Shaping a minibinder against the RCK domain of TrkA

A site built from both strands and helices poses a double chemical problem: exposed backbone groups need hydrogen-bond partners, while oily side chains need cover that also suits the charged residues around them. Here that site lies on the N-terminal RCK domain of TrkA, a Trk system potassium uptake protein from Azorhizobium caulinodans. All structures and outcomes come from comparing computed models, not from measurement.

The target sequence: AKRIIIGGGGNIGLYVAQELEKRNAAARIKVVESNRERAQAIAEGLSRSVVLHGDSLAREILDEAGVADSDTMIALTNDDRVNILSCLLAKQLGAQRILALVNEQGYAGFAHGLGIDAYV

The starting minibinder, 92 residues long: NPFFVKFILDPEGLTLQIEIYGAVDPYAFEIARLIAEAVTRNAIRRRGPRLTEREEREEIERIVRGINVRVNINGEVRDMTFAEFEEEIERQ

In silico complex, binder last:
């Protein structure tokens, strides 16, 4: 069984969570959403996934989501910095796999994983 | 083995860039595909006339297969379509 943490419950995060539910019945999905109203709304669109209201950059929230035992952390907010930093934190906390959506074109080597140097 | 996948999406052309710090496997590919589908669906809904659910799914698949993907495999940077990337993963 796959344990998946999704950072961000906007249109992209909700879609990915829904499709994972449909395609992998054994997947255990948790979605972290910082906006209270959106967290409540997306819970209605998910059949098995747990929605946590909280900040993906808060260690306490990632601990509550169970990042240390997760197979995958996927960061899908609309803020590239949050996505990269939350994935780096998740990796530090023990996530086996991290995936981050990065929206800005032209950032060569822009990933803050394992020592990637980026000049802005 | 730590694993990091970076996706870079060009709003005009949906350029997908994948950088891997671990082994690429069918599971990571599936997640990358779902992300590409989600981004594409969001763009379609912002621009276009309303489509039936079937029409939307077909349009998403058509667009996603042709998305320009930049991959770094063993230090070699290559550009390919998402469909070509799928074939590359299957060969591994």
């Amino acid at each position: 069984a796959k344990r998946i943490i999704i950072g961000g419950g906007g249109n992209i995060g909700l879609y990915v969570a829904q499709e994972l539910e449909k395609r992998n019945a054994a997947a255990r999905i948790k979605v972290v959403e910082s906006n209270r109203e959106r967290a409540q709304a997306i819970a209605e669109g998910l059949s098995r996934s747990v929605v946590l209201h909280g900040d993906s950059l808060a260690r306490e929230i990632l601990d509550e989501a169970g990042v240390a035992d997760s197979d995958t952390m996927i960061a899908l907010t609309n803020d590239d910095r949050v996505n990269i930093l939350s994935c780096l934190l998740a990796k530090q906390l023990g996530a086996q796999r991290i995936l981050a959506l990065v929206n800005e074109q032209g950032y060569a080597g822009f990933a803050h994983g394992l020592g990637i140097d980026a000049y802005v | 083995n730590p694993f990091f996948v970076k996706f870079i999406l060009d709003p005009e052309g949906l350029t997908l860039q994948i950088e891997i710090y671990g082994a690429v496997d069918p599971y990571a590919f599936e997640i990358a595909r779902l992300i590409a589908e989600a981004v594409t669906r969001n763009a379609i809904r912002r621009r276009g006339p309303r489509l039936t659910e079937r029409e939307e799914r077909e349009e998403i698949e058509r667009i996603v297969r042709g998305i320009n993907v930049r991959v770094n495999i063993n230090g070699e940077v290559r550009d390919m379509t998402f469909a070509e990337f799928e074939e590359e993963i299957e060969r591994q």

Each candidate mutates the binder and is compared with the parent sequence, the best design so far. Mutations carry forward only when a candidate comes out ahead.

Q: What happens with Phe4 to Tyr and Val39 to Ile? Phe4, in the binder's first strand, grazes target Ile98 and Ala100; Val39, in its first helix, rests on target Ile12.

A: Predicted binding is essentially unchanged. The binder shifts, and Tyr4 meets target His112 and Ile116 through Ala118, while Ile39 only brushes Ile12. Gains and losses may cancel.

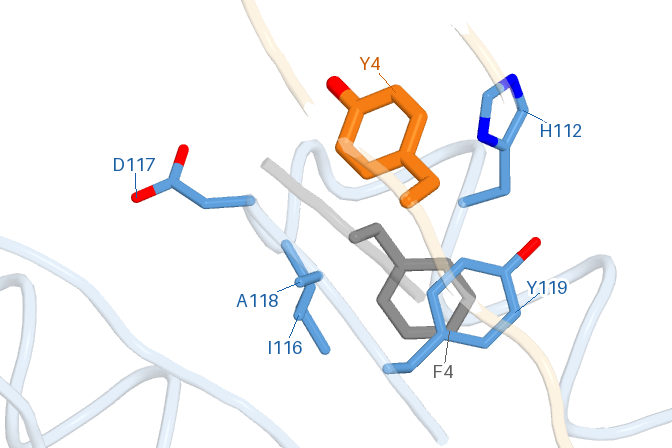
Phe4 to Tyr near target His112 and Ile116, with the old binder overlaid on the new pose, old side chain gray, new orange and target residues blue. Here and below, any dashes link polar atoms that lie close in one sampled model; only those that persist from model to model count as bonds in the text.

Q: What about Lys6 to Leu, Phe7 to Ile and Asp25 to Ser? In the first strand, Lys6 skims target Ala100 and Val102, and Phe7 covers Leu101. Loop residue Asp25 forms a salt bridge with target Arg97.

A: The modelled interface improves, making this the parent sequence. In a shifted pose, Ile7 keeps target Leu101 and adds backbone hydrogen bonds to Ala100 and Val102. Leu6 touches lightly, and Ser25 has no lasting partner. Isoleucine favors extended backbones and may help the strands pair, though no mutation is isolated.

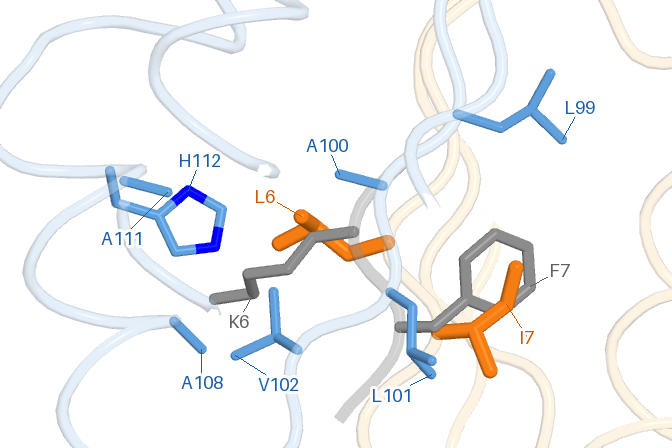
Lys6 to Leu and Phe7 to Ile beside target Ala100, Leu101 and Val102.

Q: How do Pro11 to Thr, Tyr27 to Trp and Asn42 to His fare? Loop residue Pro11 grazes target Asn103. From the helix, Tyr27 contacts target Lys2 and Arg97 and hydrogen-bonds to Thr72, while Asn42 bonds to target Asn11.

A: The prediction is about level. Thr11 reaches target Glu104, Trp27 bonds to target Asp71 and Thr72, and His42 loses the Asn11 bond, plausibly an even trade.

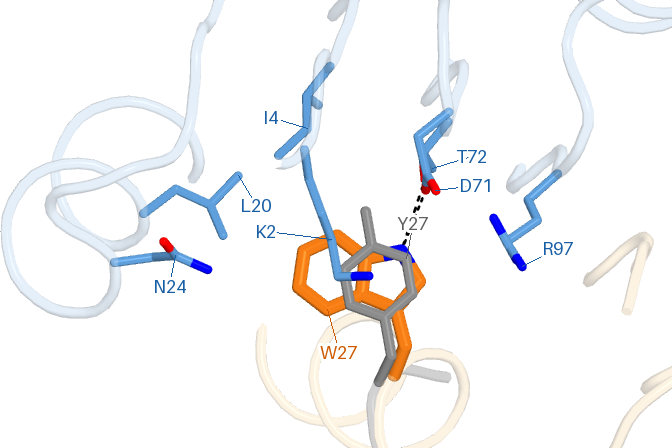
Tyr27 to Trp near target Lys2, Asp71 and Thr72.

Q: What follows from Ile7 to Met and Glu19 to Gln? Ile7 pairs with the target strand; the binder's Glu19, in its second strand, hydrogen-bonds to target His112.

A: Predicted binding is reduced. The pose moves, Met7 loses steady contact, and Gln19 pairs with the backbone of target Ala100. The original strand pairing appears disrupted.

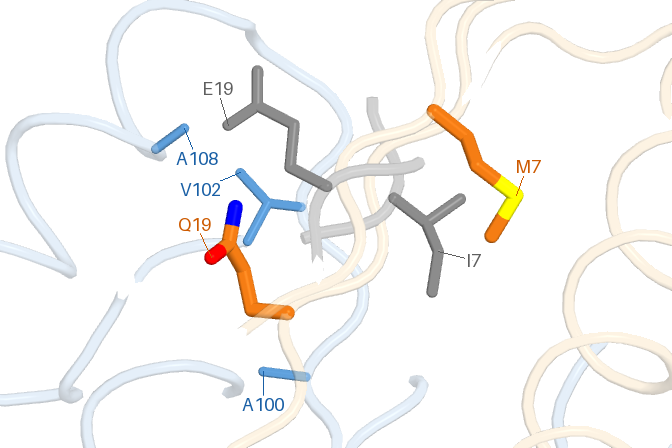
Ile7 to Met and Glu19 to Gln near target Ala100 and Val102, with the old binder overlaid on the new pose.

Q: What about Phe3 to Lys with Phe4 to Tyr? Phe3 lies against target Arg97 and Leu99 and pairs with Ile98's backbone; Phe4 contacts target Ile98, Ile116 and Val120.

A: The modelled interaction gets far weaker. The binder shifts, Lys3 bonds to the backbone of target Gly115 and Ile116, and Tyr4 has no stable contact. Since Tyr4 was tolerated in an earlier background, suspicion falls on placing a positive lysine beside target Arg97.

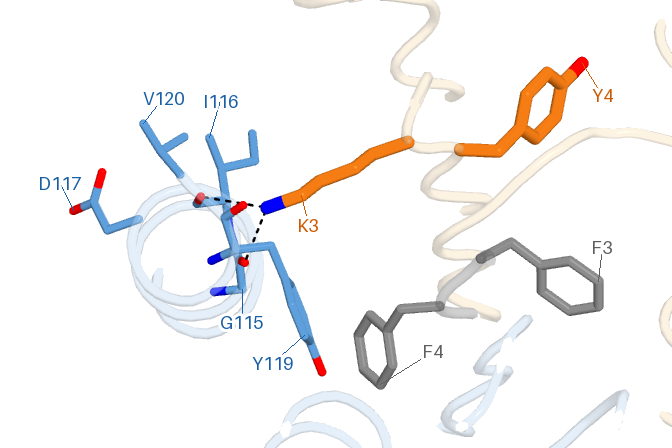
Phe3 to Lys and Phe4 to Tyr near target Gly115, Ile116 and Tyr119, with the old binder overlaid on the new pose.

Q: And Phe3 to Asp with Ile8 to Val? Phe3 covers target Arg97 and Leu99; Ile8, further along the strand, meets target Gln105 and Ala108.

A: This candidate comes out behind in the prediction. Val8 keeps both partners. Asp3 gains a salt bridge to target Arg97 but loses Leu99 and the Ile98 backbone bond, suggesting that charge pairing cannot replace them.

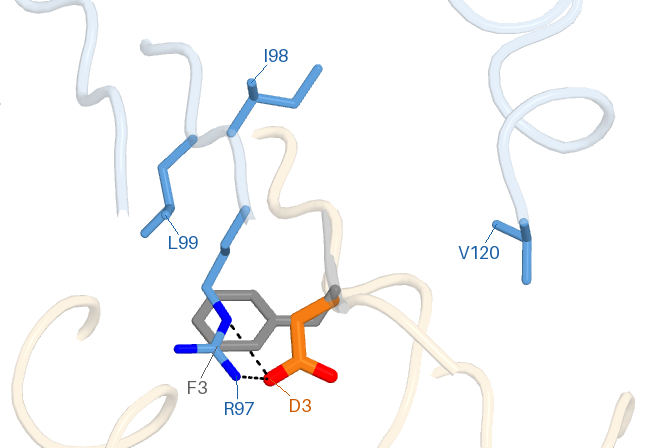
Phe3 to Asp beside target Arg97, Ile98 and Leu99.

Q: What do Val5 to Tyr and Tyr27 to Phe do? Val5 pairs with the backbone of target Ile98 and Ala100 and touches Leu99; Tyr27 bonds to target Thr72.

A: The modelled interface deteriorates. Tyr5 keeps target Leu99 but loses its backbone bonds, and Phe27, lacking a hydroxyl, loses Thr72. Either loss could be responsible.

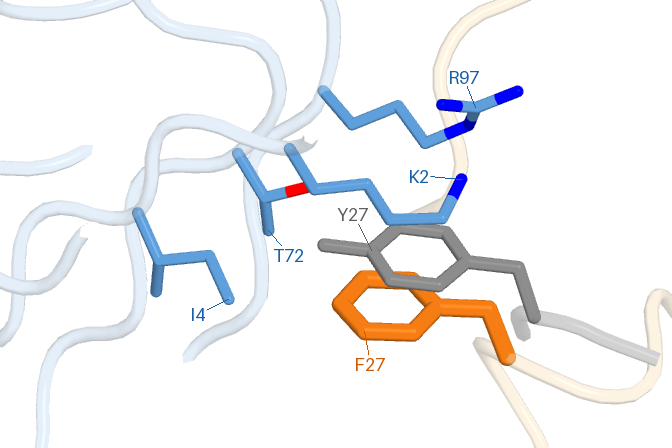
Tyr27 to Phe near target Lys2, Ile4 and Thr72.

Q: How do Leu34 to Trp and Ala38 to Met fare? These helix residues face a target helix, Leu34 at its Glu19 and Leu20, Ala38 at its Tyr15.

A: The candidate is predicted to bind much more weakly. Trp34 adds target Arg23 and Met38 adds target Asn11 and Ile12, but binder Tyr27 stops resting on Thr72 and Arg97. The added bulk may unseat the helix.

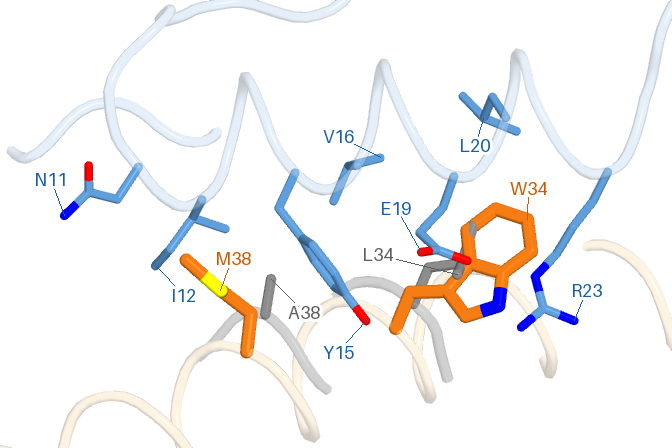
Leu34 to Trp and Ala38 to Met against target Ile12, Tyr15, Leu20 and Arg23.

Q: What about Phe3 to Tyr and Tyr21 to Asp? Phe3 sits over target Arg97 and Leu99; Tyr21, in the second strand, bonds to target His112 and touches Asp117.

A: Predicted binding is reduced. Tyr3 bonds to target Arg97 and Tyr119 but leaves Ile98 and Leu99, while Asp21 scarcely reaches His112. Lost packing at either position may explain it.

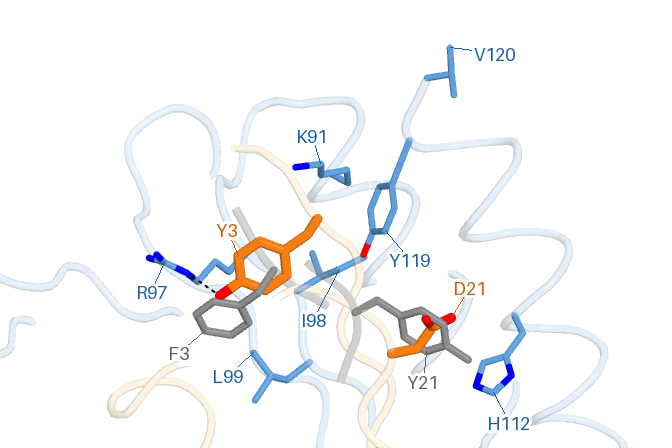
Phe3 to Tyr and Tyr21 to Asp with target Arg97, Leu99 and His112.

Q: What happens with Phe3 to Thr and Ala38 to Tyr? Phe3 covers target Arg97 and Leu99, and Ala38 abuts target Tyr15.

A: The modelled interaction gets weaker. Thr3 makes backbone bonds to target Gln96 and Ile98 but lacks the ring's packing; Tyr38 spreads onto target Asn11 and Ile12. Lost cover and helix crowding are both plausible causes.

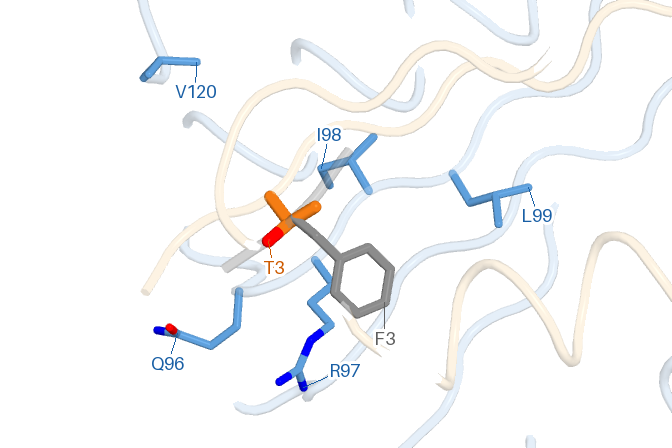
Phe3 to Thr alongside target Gln96 through Leu99.

Q: And Tyr27 to Glu with Glu37 to Leu? Tyr27 nestles among target Lys2, Thr72 and Arg97; Glu37, on the same helix, forms a salt bridge with target Arg23.

A: The candidate falls behind in the prediction. Glu27 only skims target Arg97, and Leu37 exchanges its salt bridge for a faint touch on target Tyr15. A complementary charge seems a poor substitute for the ring, though both mutations may contribute.

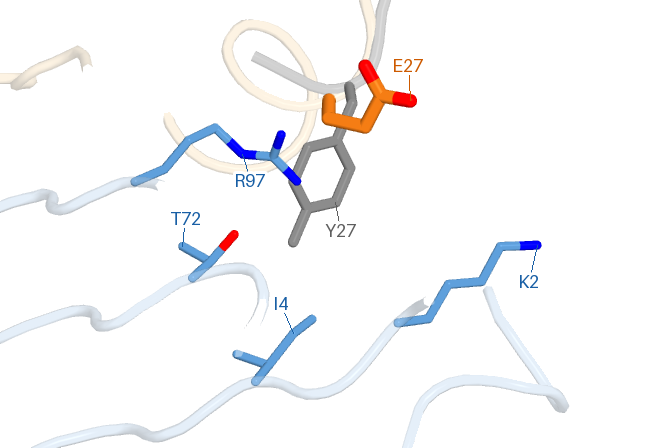
Tyr27 to Glu near target Lys2, Thr72 and Arg97.

Q: What do Leu6 to Ala, Tyr27 to Trp and Asn42 to Trp do? Leu6 brushes target Ala100, Val102, Ala108 and His112; Tyr27 bonds to target Thr72; Asn42 bonds to target Asn11 and touches Ile12.

A: The modelled interface deteriorates sharply. Trp27 keeps the Thr72 bond, Ala6 loses target His112, and Trp42 hardly reaches Asn11. Trp27 appeared in a neutral candidate, so the other mutations are likelier causes.

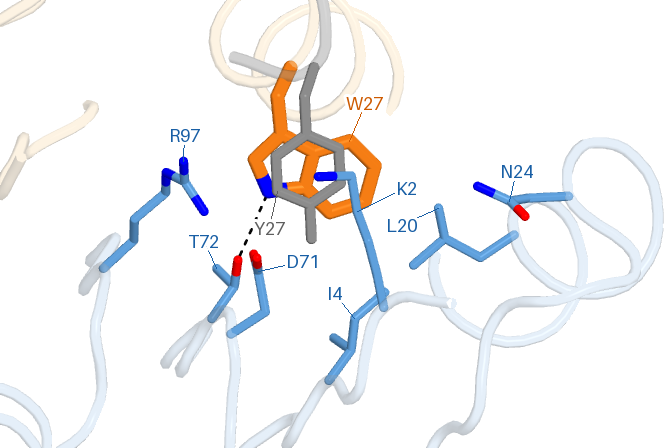
Tyr27 to Trp with target Lys2, Ile4, Leu20 and Thr72.

Q: How do Asn1 to Gln and Leu34 to Ile fare? Terminal Asn1 bonds through its backbone to target Arg97; Leu34 rests on target Glu19 and Leu20.

A: This candidate is predicted to bind more tightly and becomes the parent sequence. Gln1 keeps the same bond, while Ile34 adds target Val16 and Arg23. A better fit without extra bulk is the likely reason, although the mutations are not tested separately.

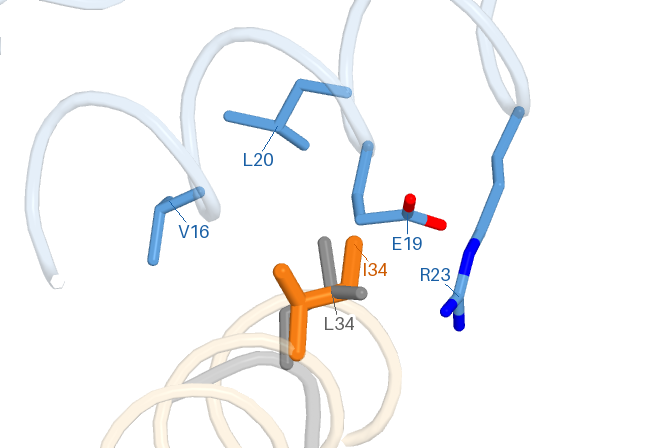
Leu34 to Ile against target Val16, Glu19, Leu20 and Arg23.

Q: What about Phe4 to Thr and Glu37 to Met? Phe4 contacts target Ile98, Ile116, Asp117 and Val120. Glu37 pairs with target Arg23 but lies near the target's negative Glu19.

A: Predicted binding is slightly improved, and both mutations carry forward. Thr4 hydrogen-bonds to target Tyr119 and the Ile116 backbone. Met37 merely grazes target Tyr15, shedding attraction and repulsion alike. The new bonds, the charge relief or both may help.

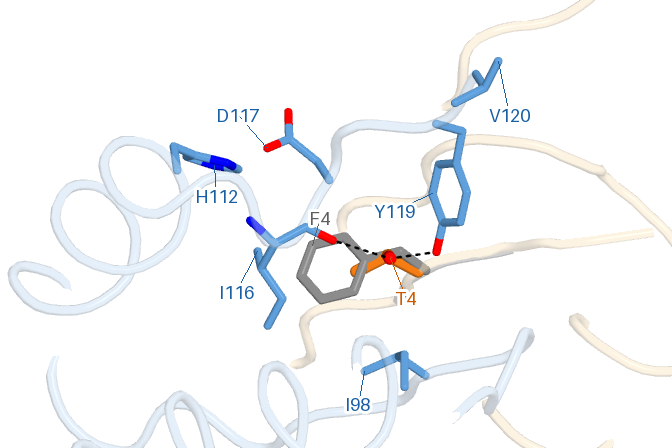
Phe4 to Thr beside target Ile116, Asp117 and Tyr119.

Q: What happens with Pro2 to Thr and Tyr21 to Asp? Pro2, just before the first strand, touches target Gln96 and Tyr119; Tyr21 lies against target His112 and Asp117.

A: The modelled interaction gets far weaker. Thr2 bonds to target Asp117, Asp21 puts a like charge near that same residue, and binder Phe3 loses its strand pairing. Both Asp21 candidates lose ground, suggesting that Tyr21 matters, though losing the rigid proline may also hurt.

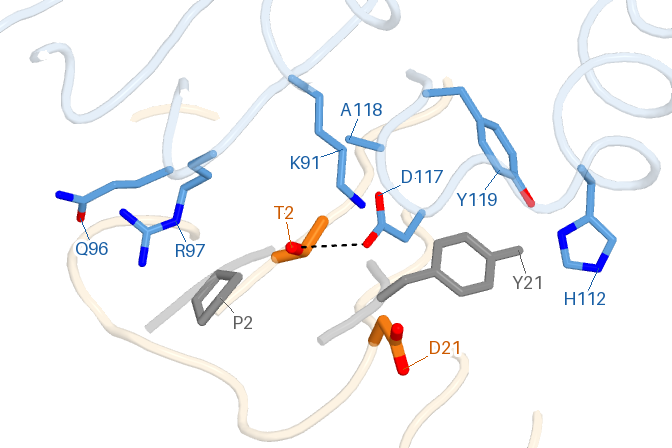
Pro2 to Thr and Tyr21 to Asp with target Gln96, His112 and Asp117.

The best design comes out far ahead of the start in the prediction, with a confidently modelled interface. It combines Asn1 to Gln, Phe4 to Thr, Lys6 to Leu, Phe7 to Ile, Asp25 to Ser, Leu34 to Ile and Glu37 to Met.

Its sequence: QPFTVLIILDPEGLTLQIEIYGAVSPYAFEIARIIAMAVTRNAIRRRGPRLTEREEREEIERIVRGINVRVNINGEVRDMTFAEFEEEIERQ

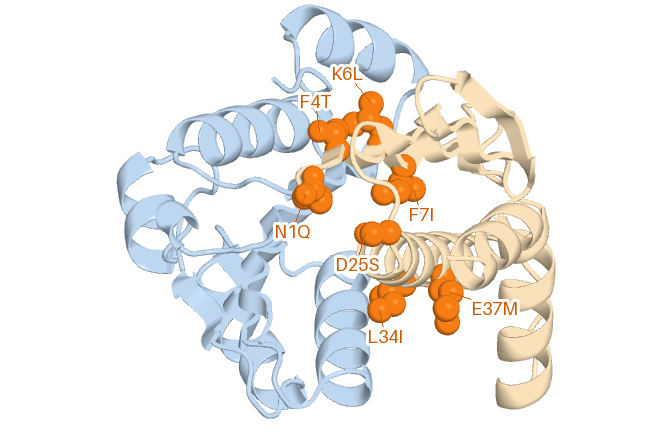
The final complex, with the target pale blue, the binder pale orange and side chains that differ from the start as orange spheres.

Because mutations always came in groups, preferences at single positions remain inferences. The predictions favor a binder strand paired with the target backbone from Gln96 to Val102, with phenylalanine at binder position 3 and branched, oily Val5 and Ile7 covering target Leu99 and Leu101. Alongside, they favor a small hydrogen-bonding residue at position 4, modestly, and tyrosine at 21 against target His112.

On the binder helix, they favor a hydrogen-bonding aromatic at 27 for target Thr72, isoleucine at 34, and little bulk at 38. They disfavor replacing Phe3, putting acids at 21 or 27, and crowding 34, 38 or 42 with very large side chains. Extra local contacts tend not to pay in these models when strand pairing or helix seating is lost.